Scientist: The target is a bacterial C_GCAxxG_C_C family protein.

Target sequence: MSTTEIQSERDEKIKDCLIKSRNCAQTSFAILQEQFGLDGDRVLKALTAFPGIALRCETCGAVTGGMMALGLVFGREELDDEQGFQTALVAARTFCQRFEQELGSTMCGDIQESKFGRKFDLVDPEQLAAWEAANPVDKCSAVVSTGVRIAAEIIAESRQG

Starting minibinder sequence: NKKLSPEEKKANKRKALAIAILLVREFKKAEANGELTEELVQRIIRELEEHGRKALPKNELFIEDLKYRFRKFKAKKAGIKFDPYKQ

All structures and binding changes here are a computational model's predictions, not experimental observations.

The first round makes K58Y and D65N in the binder. Lys58, in a loop, rests against the target's Leu128, while Asp65, in helix 3, touches the target's Val123 and lies near its Asp121. What happens?

Colleague: The pair is superior by the score and becomes the baseline. Tyr58 covers the target's Leu122 as well as Leu128, and Asn65 stays against Val123. Elsewhere, binder Lys13 gains a salt bridge to target Glu132, binder Leu17 reaches Ala129, and binder Phe62 reaches Asp124. A ring plausibly suits the leucines, and a neutral amide should ease repulsion from Asp121, but neither substitution can be credited alone.

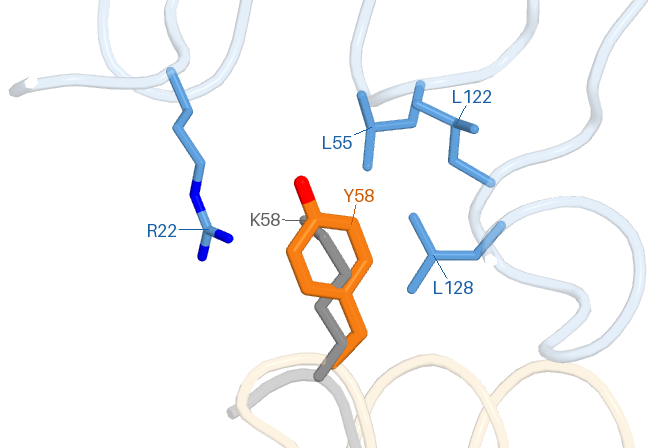
K58Y, with the old side chain in gray, the new one in orange and target residues Arg22, Leu55, Leu122 and Leu128 in blue. The close-ups each come from a single predicted structure, whose polar contacts are dashed; the text goes by what most predictions agree on, which may be fewer bonds.

Scientist: Next come V24P and N65V. Our Val24, in helix 1, lies against the target's Pro125, and our Asn65 against its Val123.

Colleague: That gives a far poorer predicted binder. Pro24 still meets Pro125, but Val65 only grazes Val123. Binder Leu56 and Pro57 pick up contacts, while Leu17 and Lys13 lose their hold on the target. Proline lacks a backbone NH and may distort helix 1, though Val65 could contribute too.

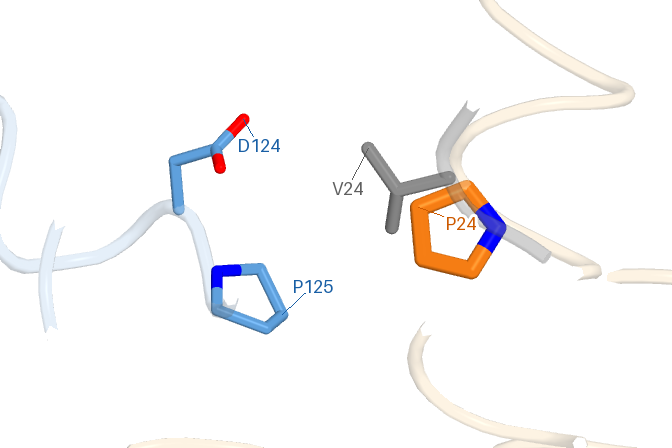
V24P beside the target's Asp124 and Pro125.

Scientist: What about A20L with K28A, both in helix 1? Ala20 sits against the target's Pro125, and Lys28 forms a salt bridge with its Asp124.

Colleague: This variant is far inferior by the score, and the model cannot place it reliably on the target. Leucine may be too large for the space beside Pro125, and alanine cannot form the salt bridge. Either could be responsible.

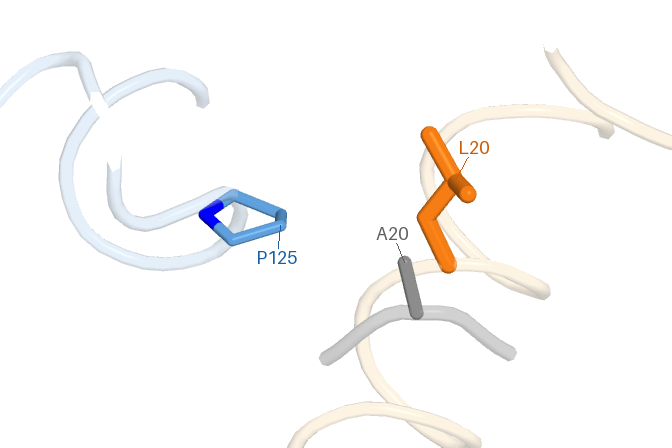
A20L next to the target's Pro125.

Scientist: Leu61, in the binder's helix 3, leans on the target's Val123. How does L61H fare?

Colleague: It is a much poorer predicted binder, with no dependable bound arrangement. I infer that the target's valine needs a nonpolar partner, and histidine's flat, polar ring is a poor stand-in for leucine.

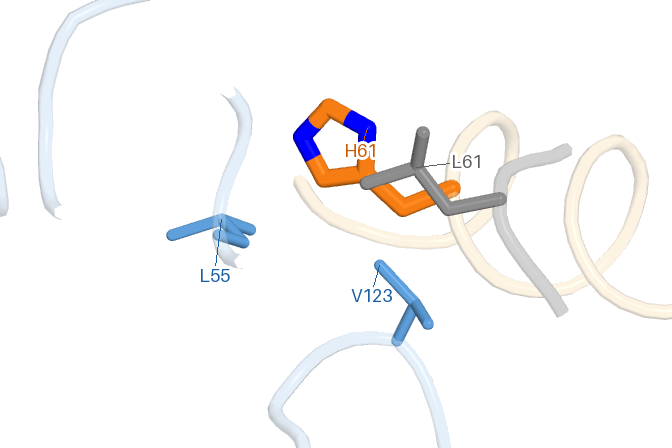
L61H with the target's Leu55 and Val123.

Scientist: And L61K, replacing that same leucine against Val123?

Colleague: By the score it is also far inferior, and its placement is just as uncertain. Lysine has a hydrocarbon stem, but its charged tip is probably costly to bury beside valine. Both results suggest a hydrophobic position.

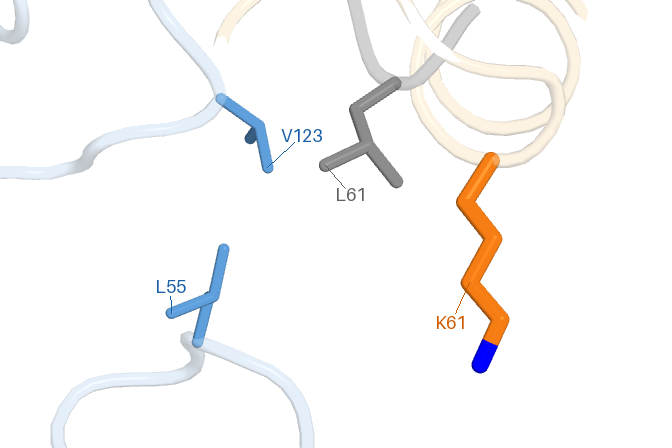
L61K, overlaid on the earlier design's pose, near the target's Leu55 and Val123.

Scientist: The neighboring binder residue, Phe62, spreads across the target's Val123, Asp124, Pro125 and Leu128. What does F62H do?

Colleague: It makes a poorer predicted binder. His62 hydrogen-bonds to the backbone of Val123 and still touches Pro125, but no longer lies against Asp124 or Leu128. The new bond apparently cannot repay the loss of broad nonpolar coverage.

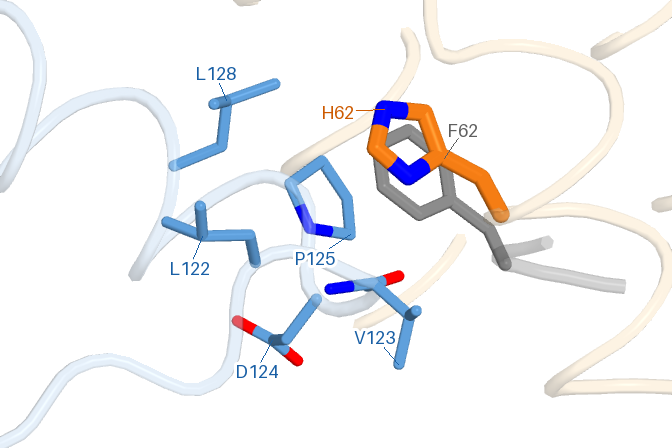
F62H among the target's Leu122, Val123, Asp124, Pro125 and Leu128.

Scientist: Back in helix 1, our Ile21 contacts the target's Pro125 and Glu126. Suppose it becomes histidine, I21H.

Colleague: The design is far inferior by the score, and no trustworthy complex emerges. With no new contacts to read, I can only suggest that isoleucine's compact, nonpolar shape fits against the proline in a way histidine's ring cannot.

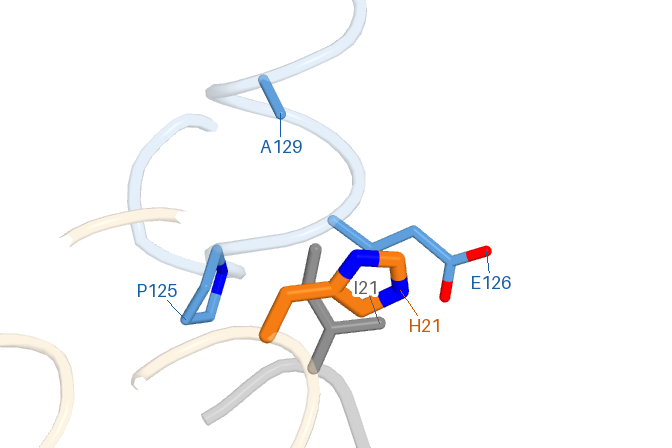
I21H facing the target's Pro125, Glu126 and Ala129.

Scientist: This round combines A20D and K28Y, changing the binder's alanine against Pro125 and its lysine paired with Asp124.

Colleague: The result is a far poorer predicted binder, whose position on the target is unresolved. Aspartate would put a negative charge against the proline, near the target's acidic Asp124 and Glu126, while tyrosine removes a complementary positive charge. Their effects cannot be separated.

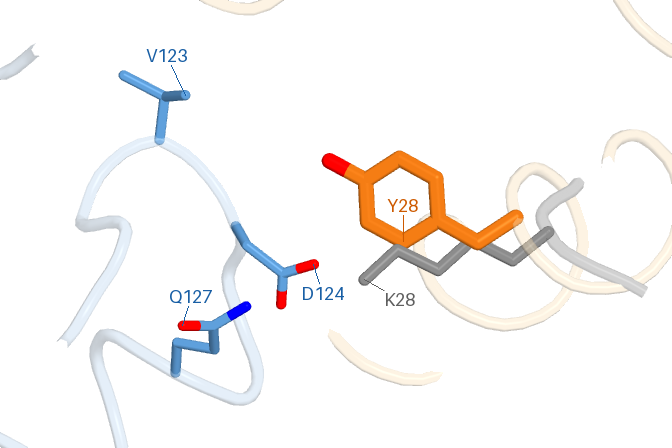
K28Y, superimposed on the earlier design's pose, with the target's Val123, Asp124 and Gln127.

Scientist: How about R25K and K28Q? In helix 1, Arg25 makes a salt bridge with the target's Glu126, and Lys28 with its Asp124.

Colleague: Together they are inferior by the score. Lys25 keeps the bridge to Glu126, and Gln28 hydrogen-bonds to Asp124. Trading a charge pair for a neutral bond may weaken the predicted attraction, although lysine may also engage glutamate less well than arginine does.

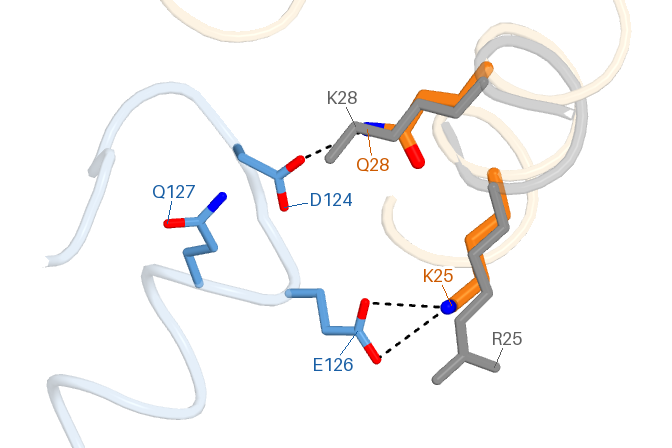
R25K and K28Q opposite the target's Asp124, Glu126 and Gln127.

Scientist: Our Lys13, also in helix 1, pairs with the target's Glu132 and lies near its positively charged Arg22. What comes of K13Y?

Colleague: It yields a better predicted binder, so Tyr13 joins Tyr58 and Asn65 in the baseline. The tyrosine both hydrogen-bonds to Glu132 and rests against it. That combination, along with relief from the like charge of Arg22, probably outweighs the lost salt bridge.

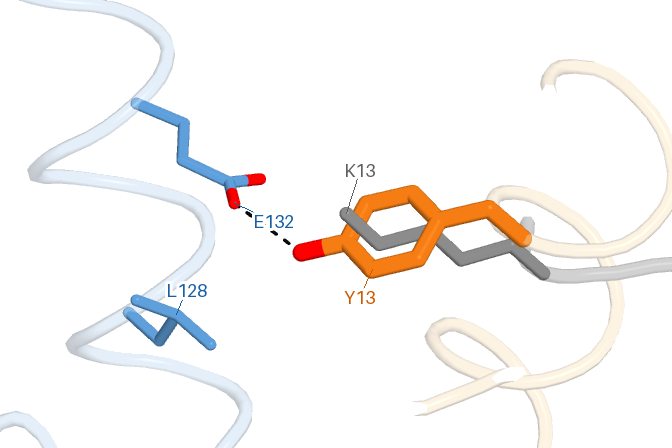
K13Y beside the target's Leu128 and Glu132.

Scientist: Now take I21M with K28V. The binder's Ile21 touches Pro125 and Glu126 on the target, and its Lys28 bridges to Asp124.

Colleague: This one is inferior to the new baseline by the score. Met21 preserves the contacts with Pro125 and Glu126, whereas Val28 has no consistent partner. The missing salt bridge is a likely cost, but flexible methionine may also fit less snugly than isoleucine.

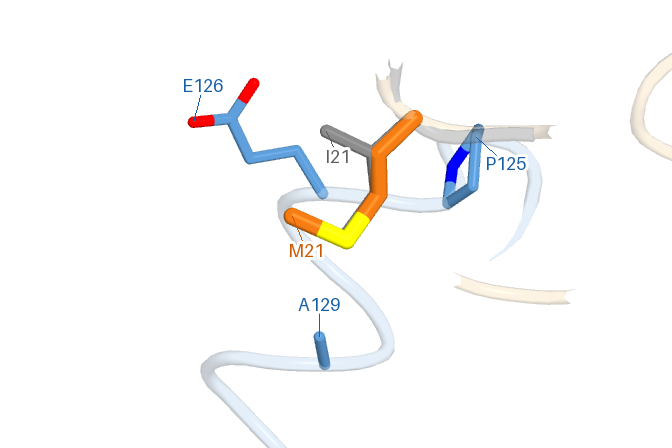
I21M with the target's Pro125, Glu126 and Ala129.

Scientist: What of L17E and I21T? Our Leu17 lies against the target's Pro125 and Ala129, and our Ile21 against Pro125 and Glu126.

Colleague: They produce a poorer predicted binder. Glu17 keeps Ala129 but brings a negative charge close to the target's Glu132. Thr21 touches Glu126 and hydrogen-bonds to its backbone. Neither covers Pro125 now, so lost nonpolar contact and charge repulsion could both matter.

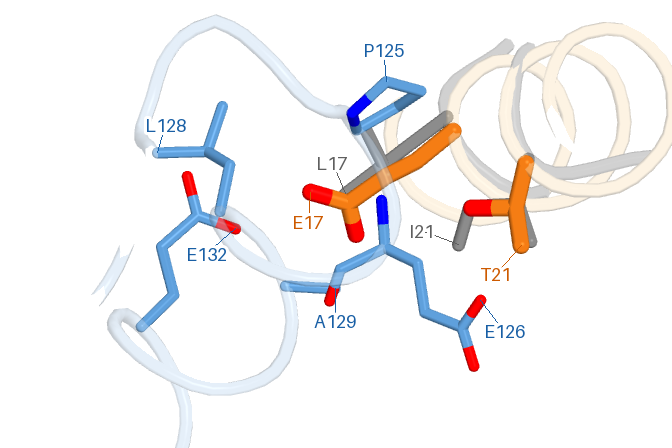
L17E and I21T along the target's Pro125, Glu126, Leu128, Ala129 and Glu132.

Scientist: The binder's Tyr13 rests on the target's Glu132 and hydrogen-bonds to it. How does Y13W compare?

Colleague: By the score, tryptophan is inferior. It still lies against Glu132, but the hydrogen bond disappears, while binder Tyr58 gains contact with target Leu55. The indole has a donor of its own, but presumably cannot position it as tyrosine positions its hydroxyl.

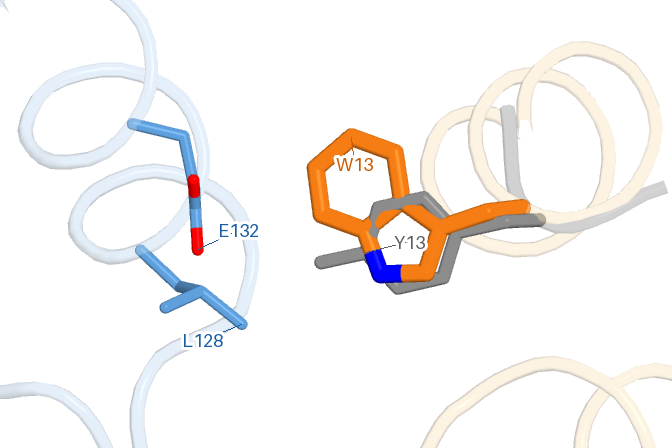
Y13W near the target's Leu128 and Glu132.

Scientist: And Y13M, at that same tyrosine bonded to Glu132?

Colleague: Again we get a poorer predicted binder. Met13 touches Glu132 without a hydrogen bond. Binder Leu17 and Tyr58 gain the target's Leu128 and Leu55 respectively, but Phe62 loses Leu128 and Asn65 loses Val123. Taken with lysine and tryptophan, this suggests the position does best with a neutral side chain that both packs and hydrogen-bonds.

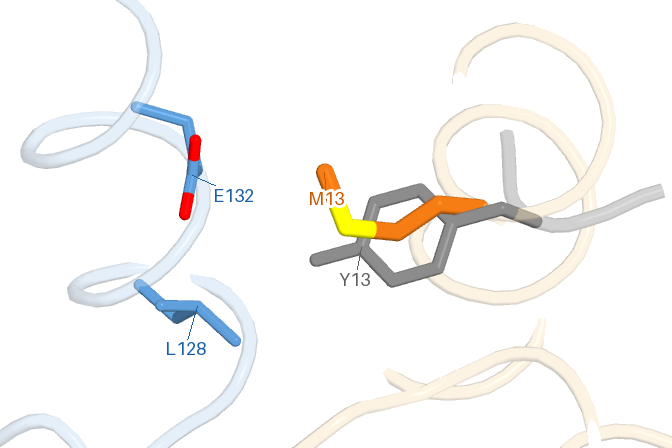
Y13M with the target's Leu128 and Glu132.

Scientist: In the baseline, our loop residue Tyr58 contacts the target's Arg22, Leu122 and Leu128. What happens with Y58F?

Colleague: The two are about level by the score, and the baseline keeps tyrosine. Phe58 retains Leu122 and Leu128 and exchanges Arg22 for the target's Leu55. The hydroxyl therefore seems dispensable here, with the ring doing the work against the leucines.

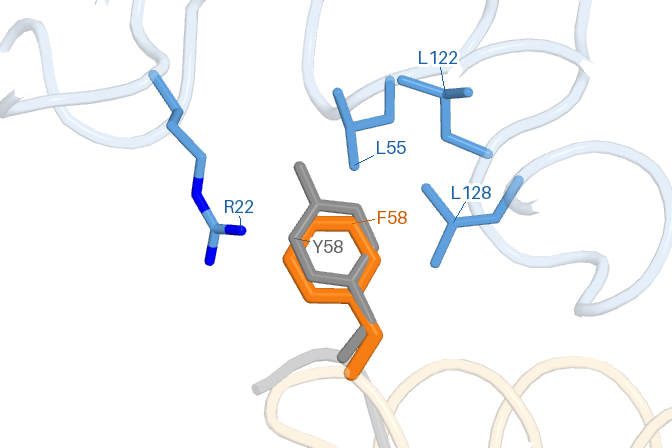
Y58F amid the target's Arg22, Leu55, Leu122 and Leu128.

Scientist: Consider A20G with N65W. The binder's Ala20 meets the target's Pro125, and its Asn65 meets Val123.

Colleague: That pairing is far inferior by the score. Gly20 scarcely reaches Pro125, while Trp65 stays on Val123. Binder Arg25 and Lys28 gain contacts with Glu126, and Pro57 with Leu128, but Val24 leaves Pro125 and Phe62 leaves Asp124 and Leu128. Glycine may loosen the helix, or bulky tryptophan may push the interface out of register.

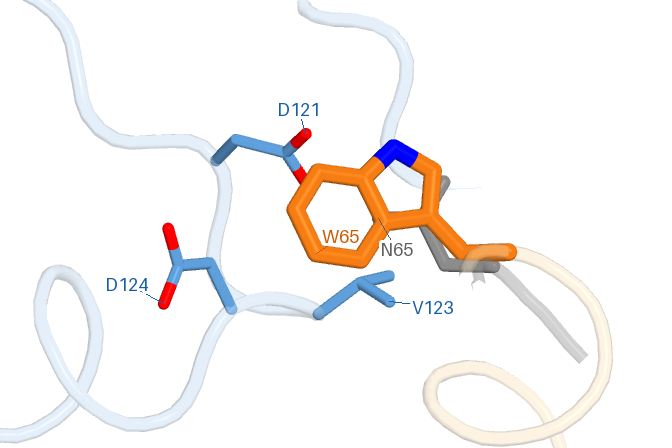
N65W beside the target's Asp121, Val123 and Asp124.

Scientist: What about L61M and F62M in helix 3? Leu61 touches the target's Val123, and Phe62 spans Val123, Asp124, Pro125 and Leu128.

Colleague: The double methionine is a poorer predicted binder. Met61 keeps Val123, and binder Tyr58 gains Leu55, but Met62 covers only Val123 and Pro125. As with histidine at 62, the reach to Asp124 and Leu128 is gone. That suggests phenylalanine's broad ring matters, though Met61 may share the cost.

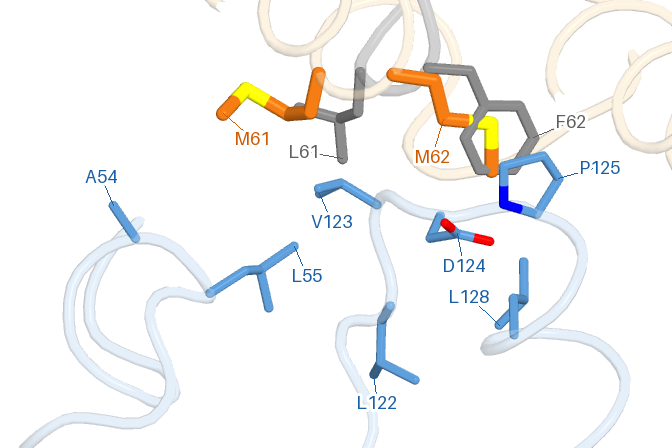
L61M and F62M against the target's Leu55, Leu122, Val123, Asp124, Pro125 and Leu128.

Scientist: Which design comes out best overall?

Colleague: The baseline carrying K13Y, K58Y and D65N. It is a far better predicted binder than the starting design, and its interface is modelled with confidence.

Final sequence: NKKLSPEEKKANYRKALAIAILLVREFKKAEANGELTEELVQRIIRELEEHGRKALPYNELFIENLKYRFRKFKAKKAGIKFDPYKQ

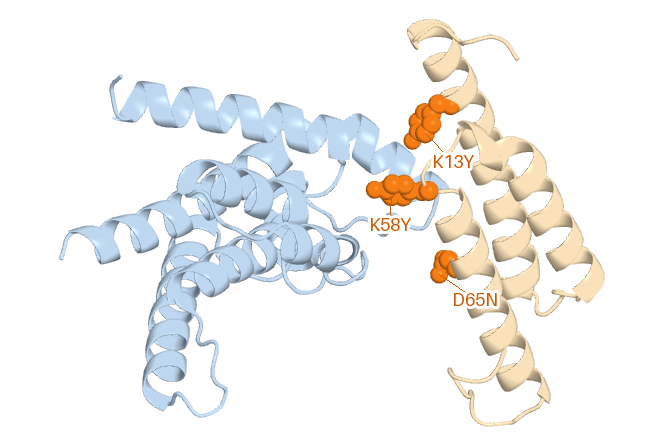
The whole final complex, with the target in pale blue, the binder in pale orange and the side chains that differ from the start as orange spheres.

Scientist: So what does this target want from a binder?

Colleague: The predictions favor nonpolar cover over the target's Leu122, Val123, Pro125 and Leu128. Binder helix 1 surrounds Pro125 with Leu17, a small Ala20, Ile21 and Val24. Helix 3 supplies a hydrophobic Leu61 against Val123 and a broad Phe62 reaching across to Leu128. At loop position 58, tyrosine and phenylalanine serve about equally.

Around that patch, the favored design answers the target's acids: Arg25 pairs with Glu126, Lys28 pairs with Asp124, and Tyr13 packs and hydrogen-bonds against Glu132. A modest, neutral Asn65 sits by Val123 without repelling Asp121.

The clearest things to avoid are histidine at binder positions 21, 61 and 62, lysine at 61, and losing the hydrogen bond at 13. With less certainty, because these changes came in pairs, the predictions also disfavor acids at 17 or 20, leucine or glycine at 20, proline at 24, valine or tryptophan at 65, and giving up the positive charge at 28.